# Minibinder design against a bacterial methylated-DNA-protein-cysteine methyltransferase related protein

Target sequence: MISETDMKIYDIVRQIPAGKVATYGTVAKLAGNRRWAQAVGNALHRNPLPFSLDGDNSSNALIPCHRVVSADGRLAINFGAGGIQAQAALLERDNVRVVMNTVDLDLYAWNPAEGQQL

Starting binder: SELRTDEEVREDVRKIPGDLLARSIAIARSGLSNQTKAARIRAVLEPLGMKEGILENVIDLIIEENQ

In silico complex, binder last:
Amino acid sequence: MISETDMKIYDIVRQIPAGKVATYGTVAKLAGNRRWAQAVGNALHRNPLPFSLDGDNSSNALIPCHRVVSADGRLAINFGAGGIQAQAALLERDNVRVVMNTVDLDLYAWNPAEGQQL
Amino acid sequence: SELRTDEEVREDVRKIPGDLLARSIAIARSGLSNQTKAARIRAVLEPLGMKEGILENVIDLIIEENQ
Repeated sequence: MISETDMKIYDIVRQIPAGKVATYGTVAKLAGNRRWAQAVGNALHRNPLPFSLDGDNSSNALIPCHRVVSADGRLAINFGAGGIQAQAALLERDNVRVVMNTVDLDLYAWNPAEGQQL
Repeated sequence: SELRTDEEVREDVRKIPGDLLARSIAIARSGLSNQTKAARIRAVLEPLGMKEGILENVIDLIIEENQ
């Protein structure tokens, strides 16, 4: 059900800080192969521990799938609980501005290399 | 399978009609931001009806190969 690849994808997505987003391709690259964007999307659709608009989001085990967007910055039409509007609302709580279901990647794209020292 | 290889994605690109591929490559070679390139290439390729994950791989590959 949840594969080793899924768990690696979730660990990478947990690293995306509030206020930033990553593309499916960036998560795929970090998971082992930049061509795995479909696998990333499917794993995030299976997310067992999503953030919620009306729940307690204090656990560091939660997987912030709302922080993953398309290469053109578009939100997921098939986003899980609450659909695309829930994804947008969660991003706004992260202080990521959403305009017409799109995020400005020049402002908000996560650069994982910035946090890495070694 | 959802765990696609580089060659499998290149095969998907080869199936794109030549006029649409040429337009997509021209966008990829432009001075636009990668986000704008992705949005415009998506619009060019949208009539082909690719699954979303396949389209994402194809857009990324076209942009990467033409920078």

All structures and binding outcomes here are computed predictions, not measurements.

## Target R35 and its surroundings

The first variant carries L61V, which seems to hurt predicted binding badly. Binder L61, in helix 4, rests against target R35, and valine still reaches that residue. Valine is shorter and branches close to the backbone, so it may cover the arginine's aliphatic stem less well or suit the helix less. The starting design remains the template, the design on which further edits are made.

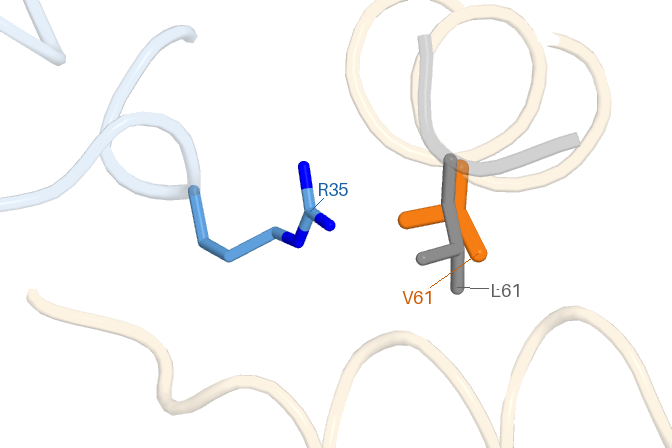
L61V beside target R35, with the old side chain in gray, the new one in orange and the target in blue. In every panel, a dashed line is a polar contact in that particular model; the discussion ignores those that don't recur across predictions.

Incorporating R4Q+D60N is predicted to boost affinity. In the binder's N-terminal loop, R4 has a backbone hydrogen bond with target W36, whereas Q4 only grazes target N33, R35 and W36. Position 60, in helix 4, brushes target G25, R35 and A71 both before and after. Removing a positive charge near the target's arginines may help, but the contacts show no clear gain and neither edit is tested alone. Both enter the template.

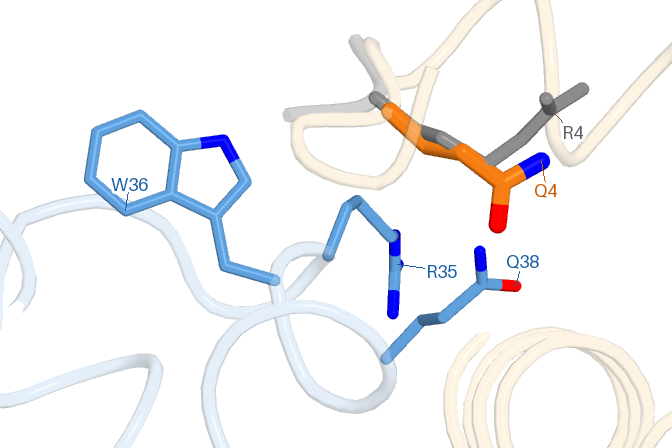
R4Q with target R35, W36 and Q38.

With N60D+L61P in place, the modelled binder falls far behind the template. The restored D60 lies at the fringe of target T23, G25 and A71, and P61 still meets target R35. Contacts shift elsewhere: binder E65 gains a salt bridge to target R34, while binder E2 loses its packing against target Q38 and A39, as does binder E56 against target A71. Proline lacks the backbone NH that a helix needs, so distortion of helix 4 is a plausible cause. Neither edit is kept.

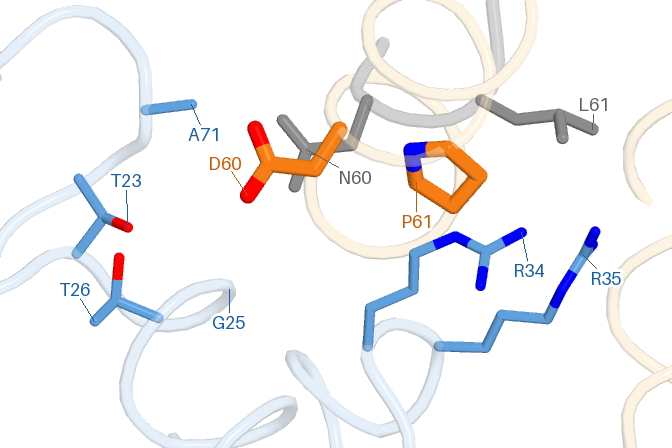
N60D+L61P with target T23, G25, T26, R34, R35 and A71.

## Around target A37 and Q38, and the binder's nearby surface

The L3M+A39T+E56D combination seems to weaken predicted binding. Binder M3 lies on target W36 as the leucine does, and position 39 in helix 3 stays in marginal contact with target D72. In helix 4, E56 spans target Y24, A37, S70 and A71. The shorter D56 keeps S70 and A71, including the hydrogen bond to the A71 backbone, but loses Y24 and A37. That lost reach may outweigh new contacts from binder K51 and G53 to target Q38, though the edits cannot be separated. The template is unchanged.

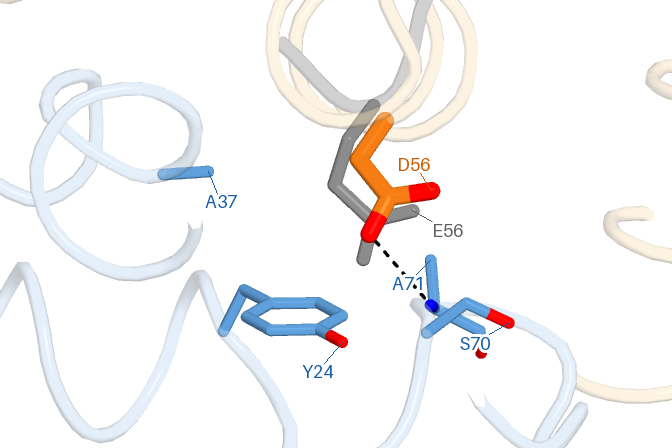
E56D with target Y24, A37, S70 and A71.

Incorporating K51D is expected to raise affinity. Binder K51, in the loop before helix 4, has no lasting contact with the target, while D51 hydrogen-bonds to target Q38. A carboxylate is a good acceptor for the glutamine amide, and the charge reversal may also suit this arginine-rich surface. D51 joins the template.

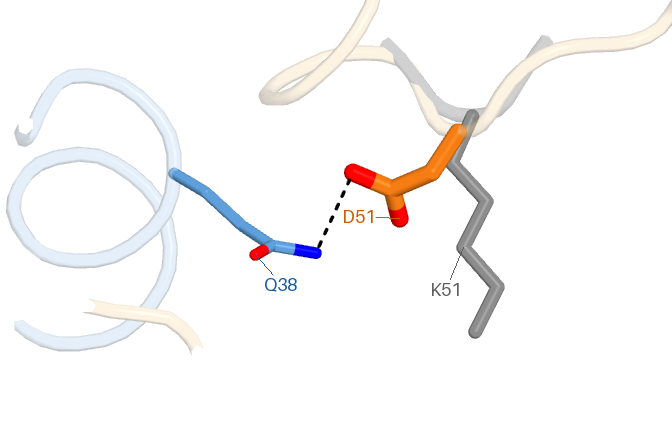
K51D with target Q38.

With E46A in place, the binder appears to match the template in predicted binding. Neither glutamate nor alanine at this helix 3 position holds a contact with the target, and both are comfortable in a helix, which probably explains the indifference. The template keeps E46.

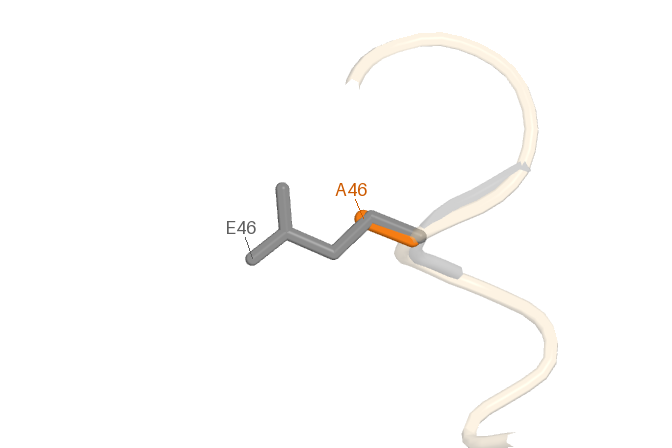
E46A, with no target residue near enough to draw.

## The R34 and R35 patch and the binder's periphery

The N57F edit seems to do serious harm to predicted binding. Binder N57, in helix 4, hydrogen-bonds to the backbone of target R35 and A37. Phenylalanine lies against target R34 and R35, but its ring cannot make those bonds. Binder E2 also loses its hold on target Q38, A39 and N42. New salt bridges, from binder E64 to target K29 and from binder E65 to target R34, do not make up the difference, which suggests that the small amide helps seat the binder. N57 stays.

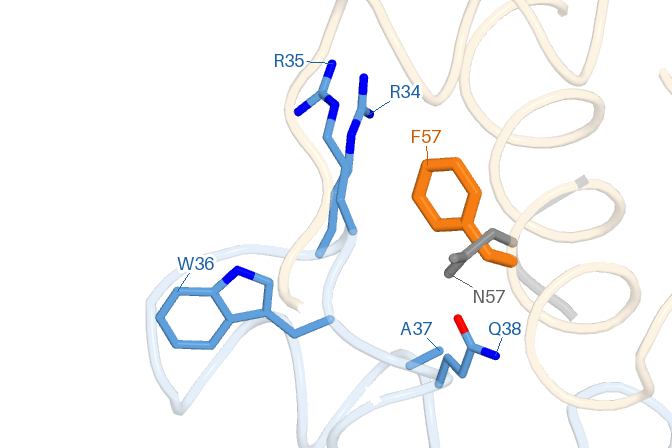
N57F with target R34, R35, W36, A37 and Q38.

Incorporating R42K+L61M+E64K is predicted to reduce affinity sharply. In the template, binder R42 in helix 3 forms a salt bridge with target D72, binder L61 covers target R35, and binder E64 in helix 4 pairs with target R34 and R35. The variant cannot be placed reliably on the target, so its contacts are unknown. A lysine facing those arginines is a likely source of repulsion, though the other edits may contribute. All are dropped.

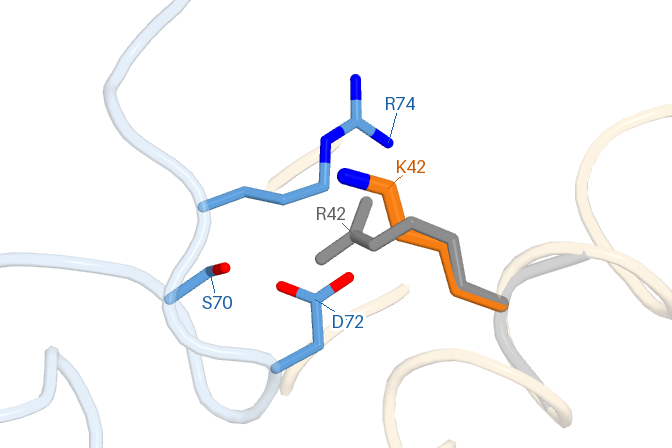
R42K, overlaid on the earlier design's pose, with target S70, D72 and R74.

With D12L+E46A+E65D in place, the binder is predicted to outbind the template. These positions, in helices 1, 3 and 4 respectively, make no persistent target contact before or after. The visible gain lies elsewhere, in a hydrogen bond from binder Q4 to target Q38. An indirect effect on the binder's shape or charge is possible, but local contacts do not explain the result. E46A made no clear difference alone, and no single edit can be credited here. All three enter the template.

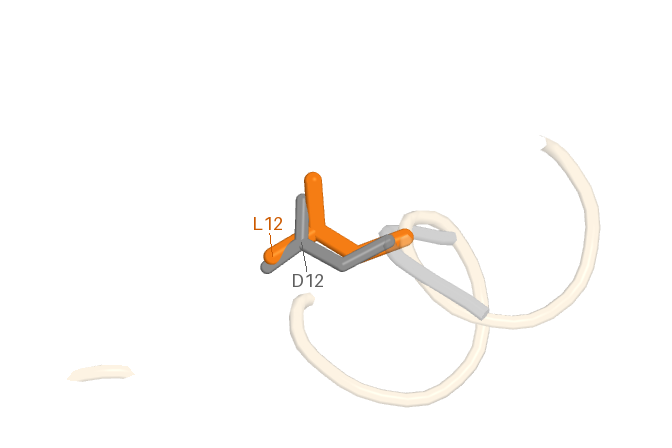
D12L, with no target residue within drawing range.

## The binder's N-terminal segment and helices 3 and 4

The Q4E edit seems to hurt computed binding severely. Binder Q4 hydrogen-bonds to target Q38, while E4 only skims target N33, R35, W36 and Q38. The two side chains are nearly the same shape, but glutamate is charged and cannot donate a hydrogen bond. The site therefore appears to prefer a neutral amide, despite the arginine nearby. Q4 stays.

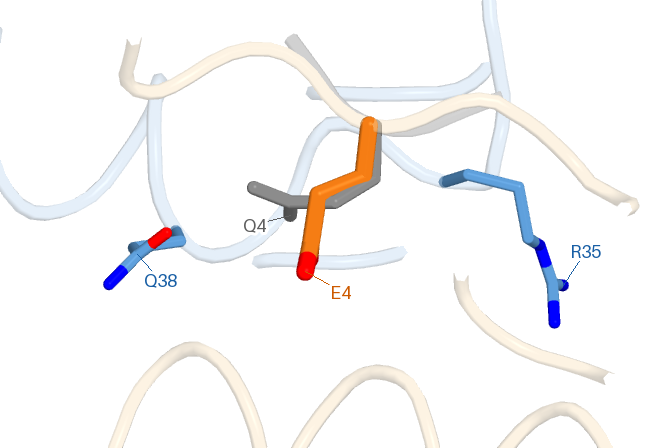
Q4E with target R35 and Q38.

Incorporating A39L+E64N is expected to cut affinity steeply. The template's A39 sits against target D72, and its E64 forms salt bridges with target R34 and R35. No dependable binding mode emerges for the variant. Leucine may crowd target D72, and neutral asparagine cannot supply the charge pairing, so either edit could be responsible. Neither is carried forward.

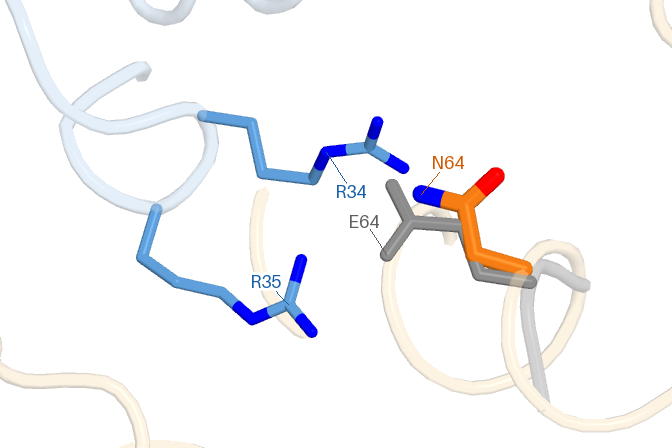
E64N with target R34 and R35.

With L3Q+Q4Y in place, the modelled binder underperforms the template. Binder Q3 keeps the contact with target W36 and adds a hydrogen bond to target T5. Binder Y4 loses the hydrogen bond to target Q38, and its ring finds only glancing contacts in return. The loss echoes Q4E and may be the cause, although L3Q is not tested separately. The template stands.

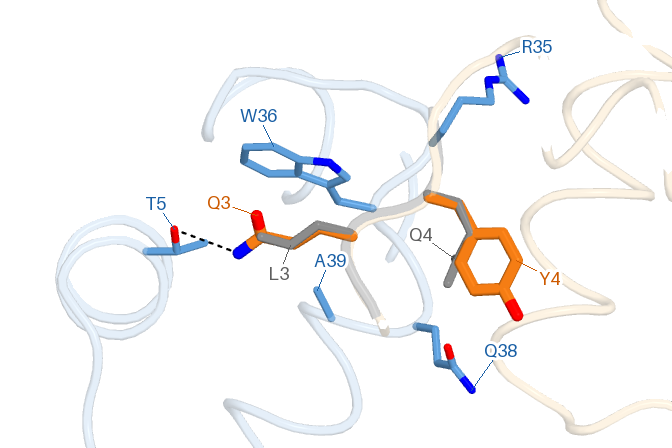
L3Q+Q4Y with target T5, R35, W36, Q38 and A39.

The D6N edit seems to lower predicted affinity. Binder D6, in helix 1, forms a salt bridge with target R35, whereas N6 merely rests against it. Since the side chain keeps about the same size, the lost negative charge is the likely explanation. The template retains D6.

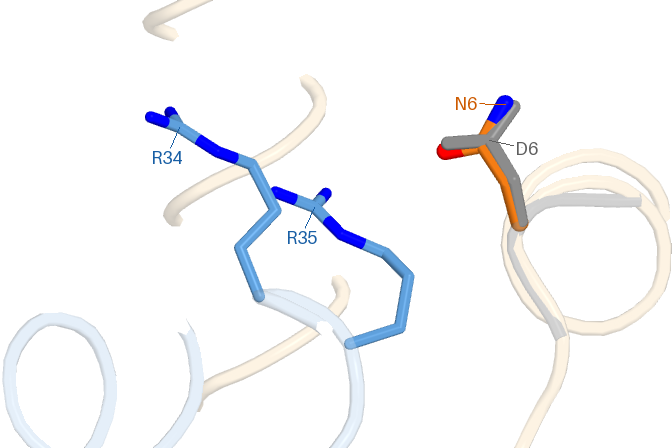
Binder D6N with target R34 and R35.

Incorporating A38I+E64N is predicted to reduce affinity greatly. Binder A38, in helix 3, fits against target A71 and D72, where a bulky, branched isoleucine may not have room. E64N again removes the acid facing target R34 and R35. The variant's position on the target is uncertain, so both explanations rest on the template's contacts. Both edits are discarded.

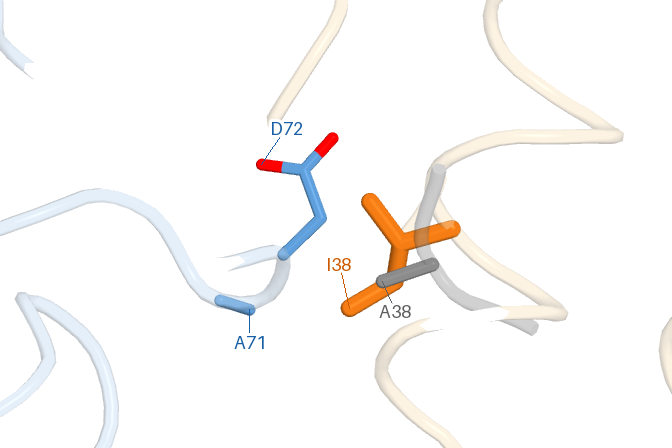
A38I with target A71 and D72.

With Q4Y+D6H+A39L in place, the binder is expected to bind far more weakly than the template. The edits replace the glutamine that bonds to target Q38, the aspartate that pairs with target R35 and the alanine next to target D72. The prediction gives no trustworthy complex from which to read new contacts. Losses at these separate sites may add up, and none of the edits is kept.

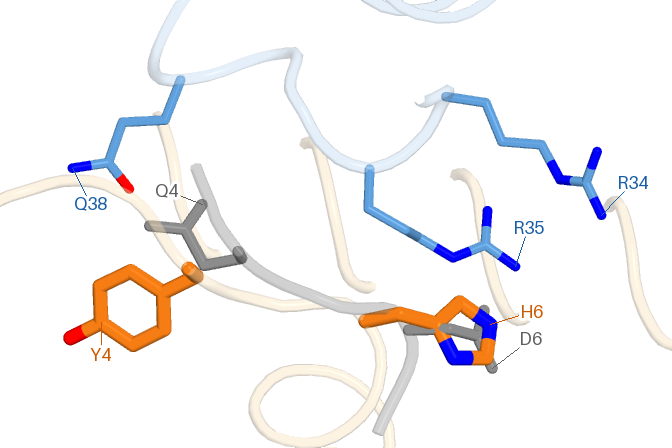
Q4Y+D6H with target R34, R35 and Q38.

## The target stretch from R34 to R46

The V9I+G53I+N57T combination seems to damage predicted binding heavily. In helix 1, I9 touches target R35 as valine does. In helix 4, I53 presses against target Y24, A37 and Q38, where glycine makes little contact. Binder T57 stays on target R35 but loses the hydrogen bonds to the target backbone, and binder E2 loses its bond to target N42. The resemblance to N57F suggests that extra packing cannot replace those bonds, though bulk at position 53 could itself displace the binder. The template is unchanged.

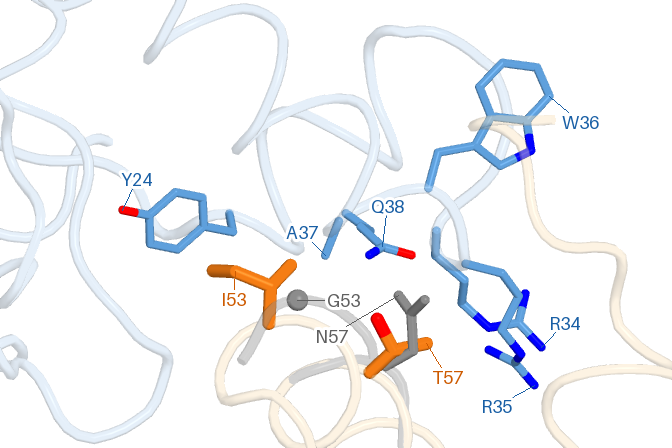
G53I+N57T with target Y24, R34, R35, W36, A37 and Q38.

Incorporating L61F+E64K is computed to cause a large drop in affinity. Binder F61 still lies on target R35, but K64 gives up the salt bridges to target R34 and R35 and finds no stable partner. The charge reversal is a reasonable explanation, although L61V shows that position 61 can be costly to edit even when its contact survives. Neither edit is retained.

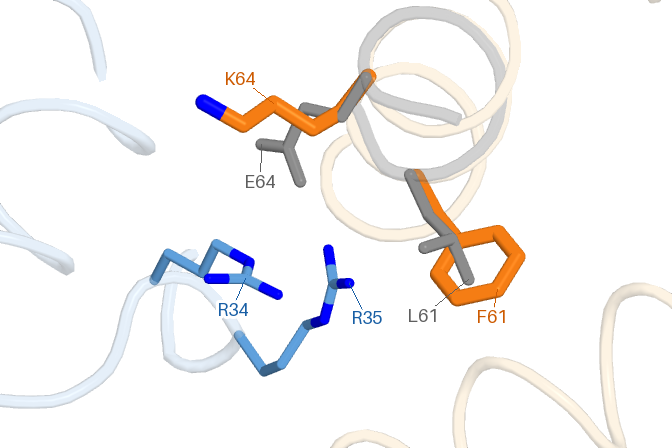
L61F+E64K with target R34 and R35.

With E2R+I54A in place, the binder appears to trail the template in predicted binding. Binder E2, in the N-terminal loop, lies along target Q38 and A39, hydrogen-bonds to target N42 and forms a salt bridge with target R46. R2 keeps only a faint contact with target A39, perhaps because R46 repels it. In helix 4, A54 loses most of the packing that isoleucine has against target Q38. Binder Q4 also moves its hydrogen bond from target Q38 to the backbone of target A39. Either edit could account for the decline, and both are dropped.

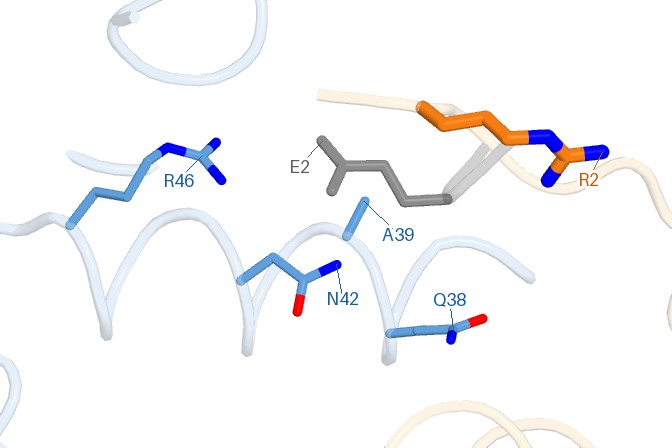
E2R with target Q38, A39, N42 and R46.

The E56D+L61Y pair seems to hurt predicted binding greatly. Binder D56 keeps its contact with target S70 and its hydrogen bond to the target A71 backbone, but no longer packs against target Y24, A37 or A71. Binder Y61 remains against target R35. A shortened acid and a larger, stiffer ring may both worsen the fit, and their shares cannot be separated. The template keeps E56 and L61.

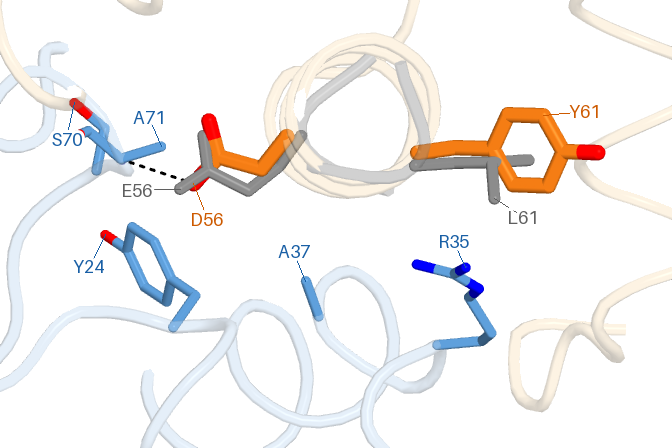
E56D+L61Y with target Y24, R35, A37, S70 and A71.

## The whole interface

The best design is the template carrying R4Q+D12L+E46A+K51D+D60N+E65D. It is predicted to bind far better than the starting design, and its interface is modelled with confidence.

Final binder: SELQTDEEVRELVRKIPGDLLARSIAIARSGLSNQTKAARIRAVLAPLGMDEGILENVINLIIEDNQ

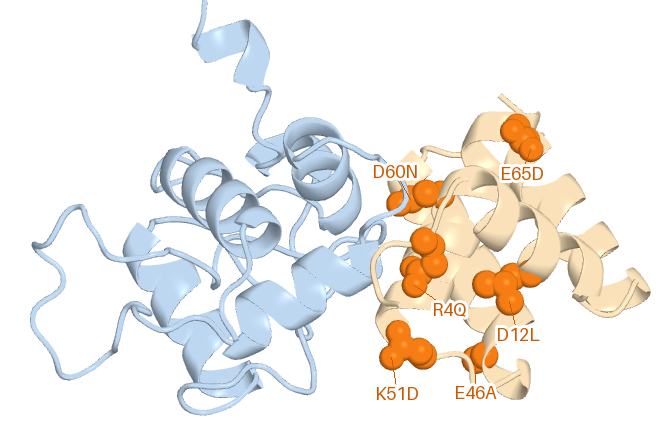
The final complex, with the target in pale blue, the binder in pale orange and the side chains that differ from the start as orange spheres.

The predictions favor a binder that surrounds target R34 and R35 with acids and aliphatic side chains. Binder D6 and E64 supply the charge, V9 and L61 lie against R35, and the amide of N57 bonds to the adjacent target backbone. Single edits support aspartate at 6, asparagine at 57 and leucine at 61. Every variant that replaces E64 fares far worse, though always with other edits present.

Around target Q38, the predictions favor specific polar partners: a neutral glutamine at binder position 4 and an aspartate at 51, each supported by a single edit. Binder L3 and I54 add packing against target W36 and Q38 respectively. Combined edits suggest keeping glutamate at 2, to reach target N42 and R46, and at 56, to span from target Y24 and A37 to S70 and A71.

At target D72, the favored design has small alanines at binder positions 38 and 39 and a salt bridge from binder R42, though none of these is tested alone. Binder Q35, never edited, hydrogen-bonds to the backbone of target D72, V103 and L105.

The predictions argue against placing positive charge opposite the target's arginines, adding bulk beside target D72, shortening binder E56, putting proline in helix 4, and trading the hydrogen bonds of binder Q4 or N57 for aromatic rings.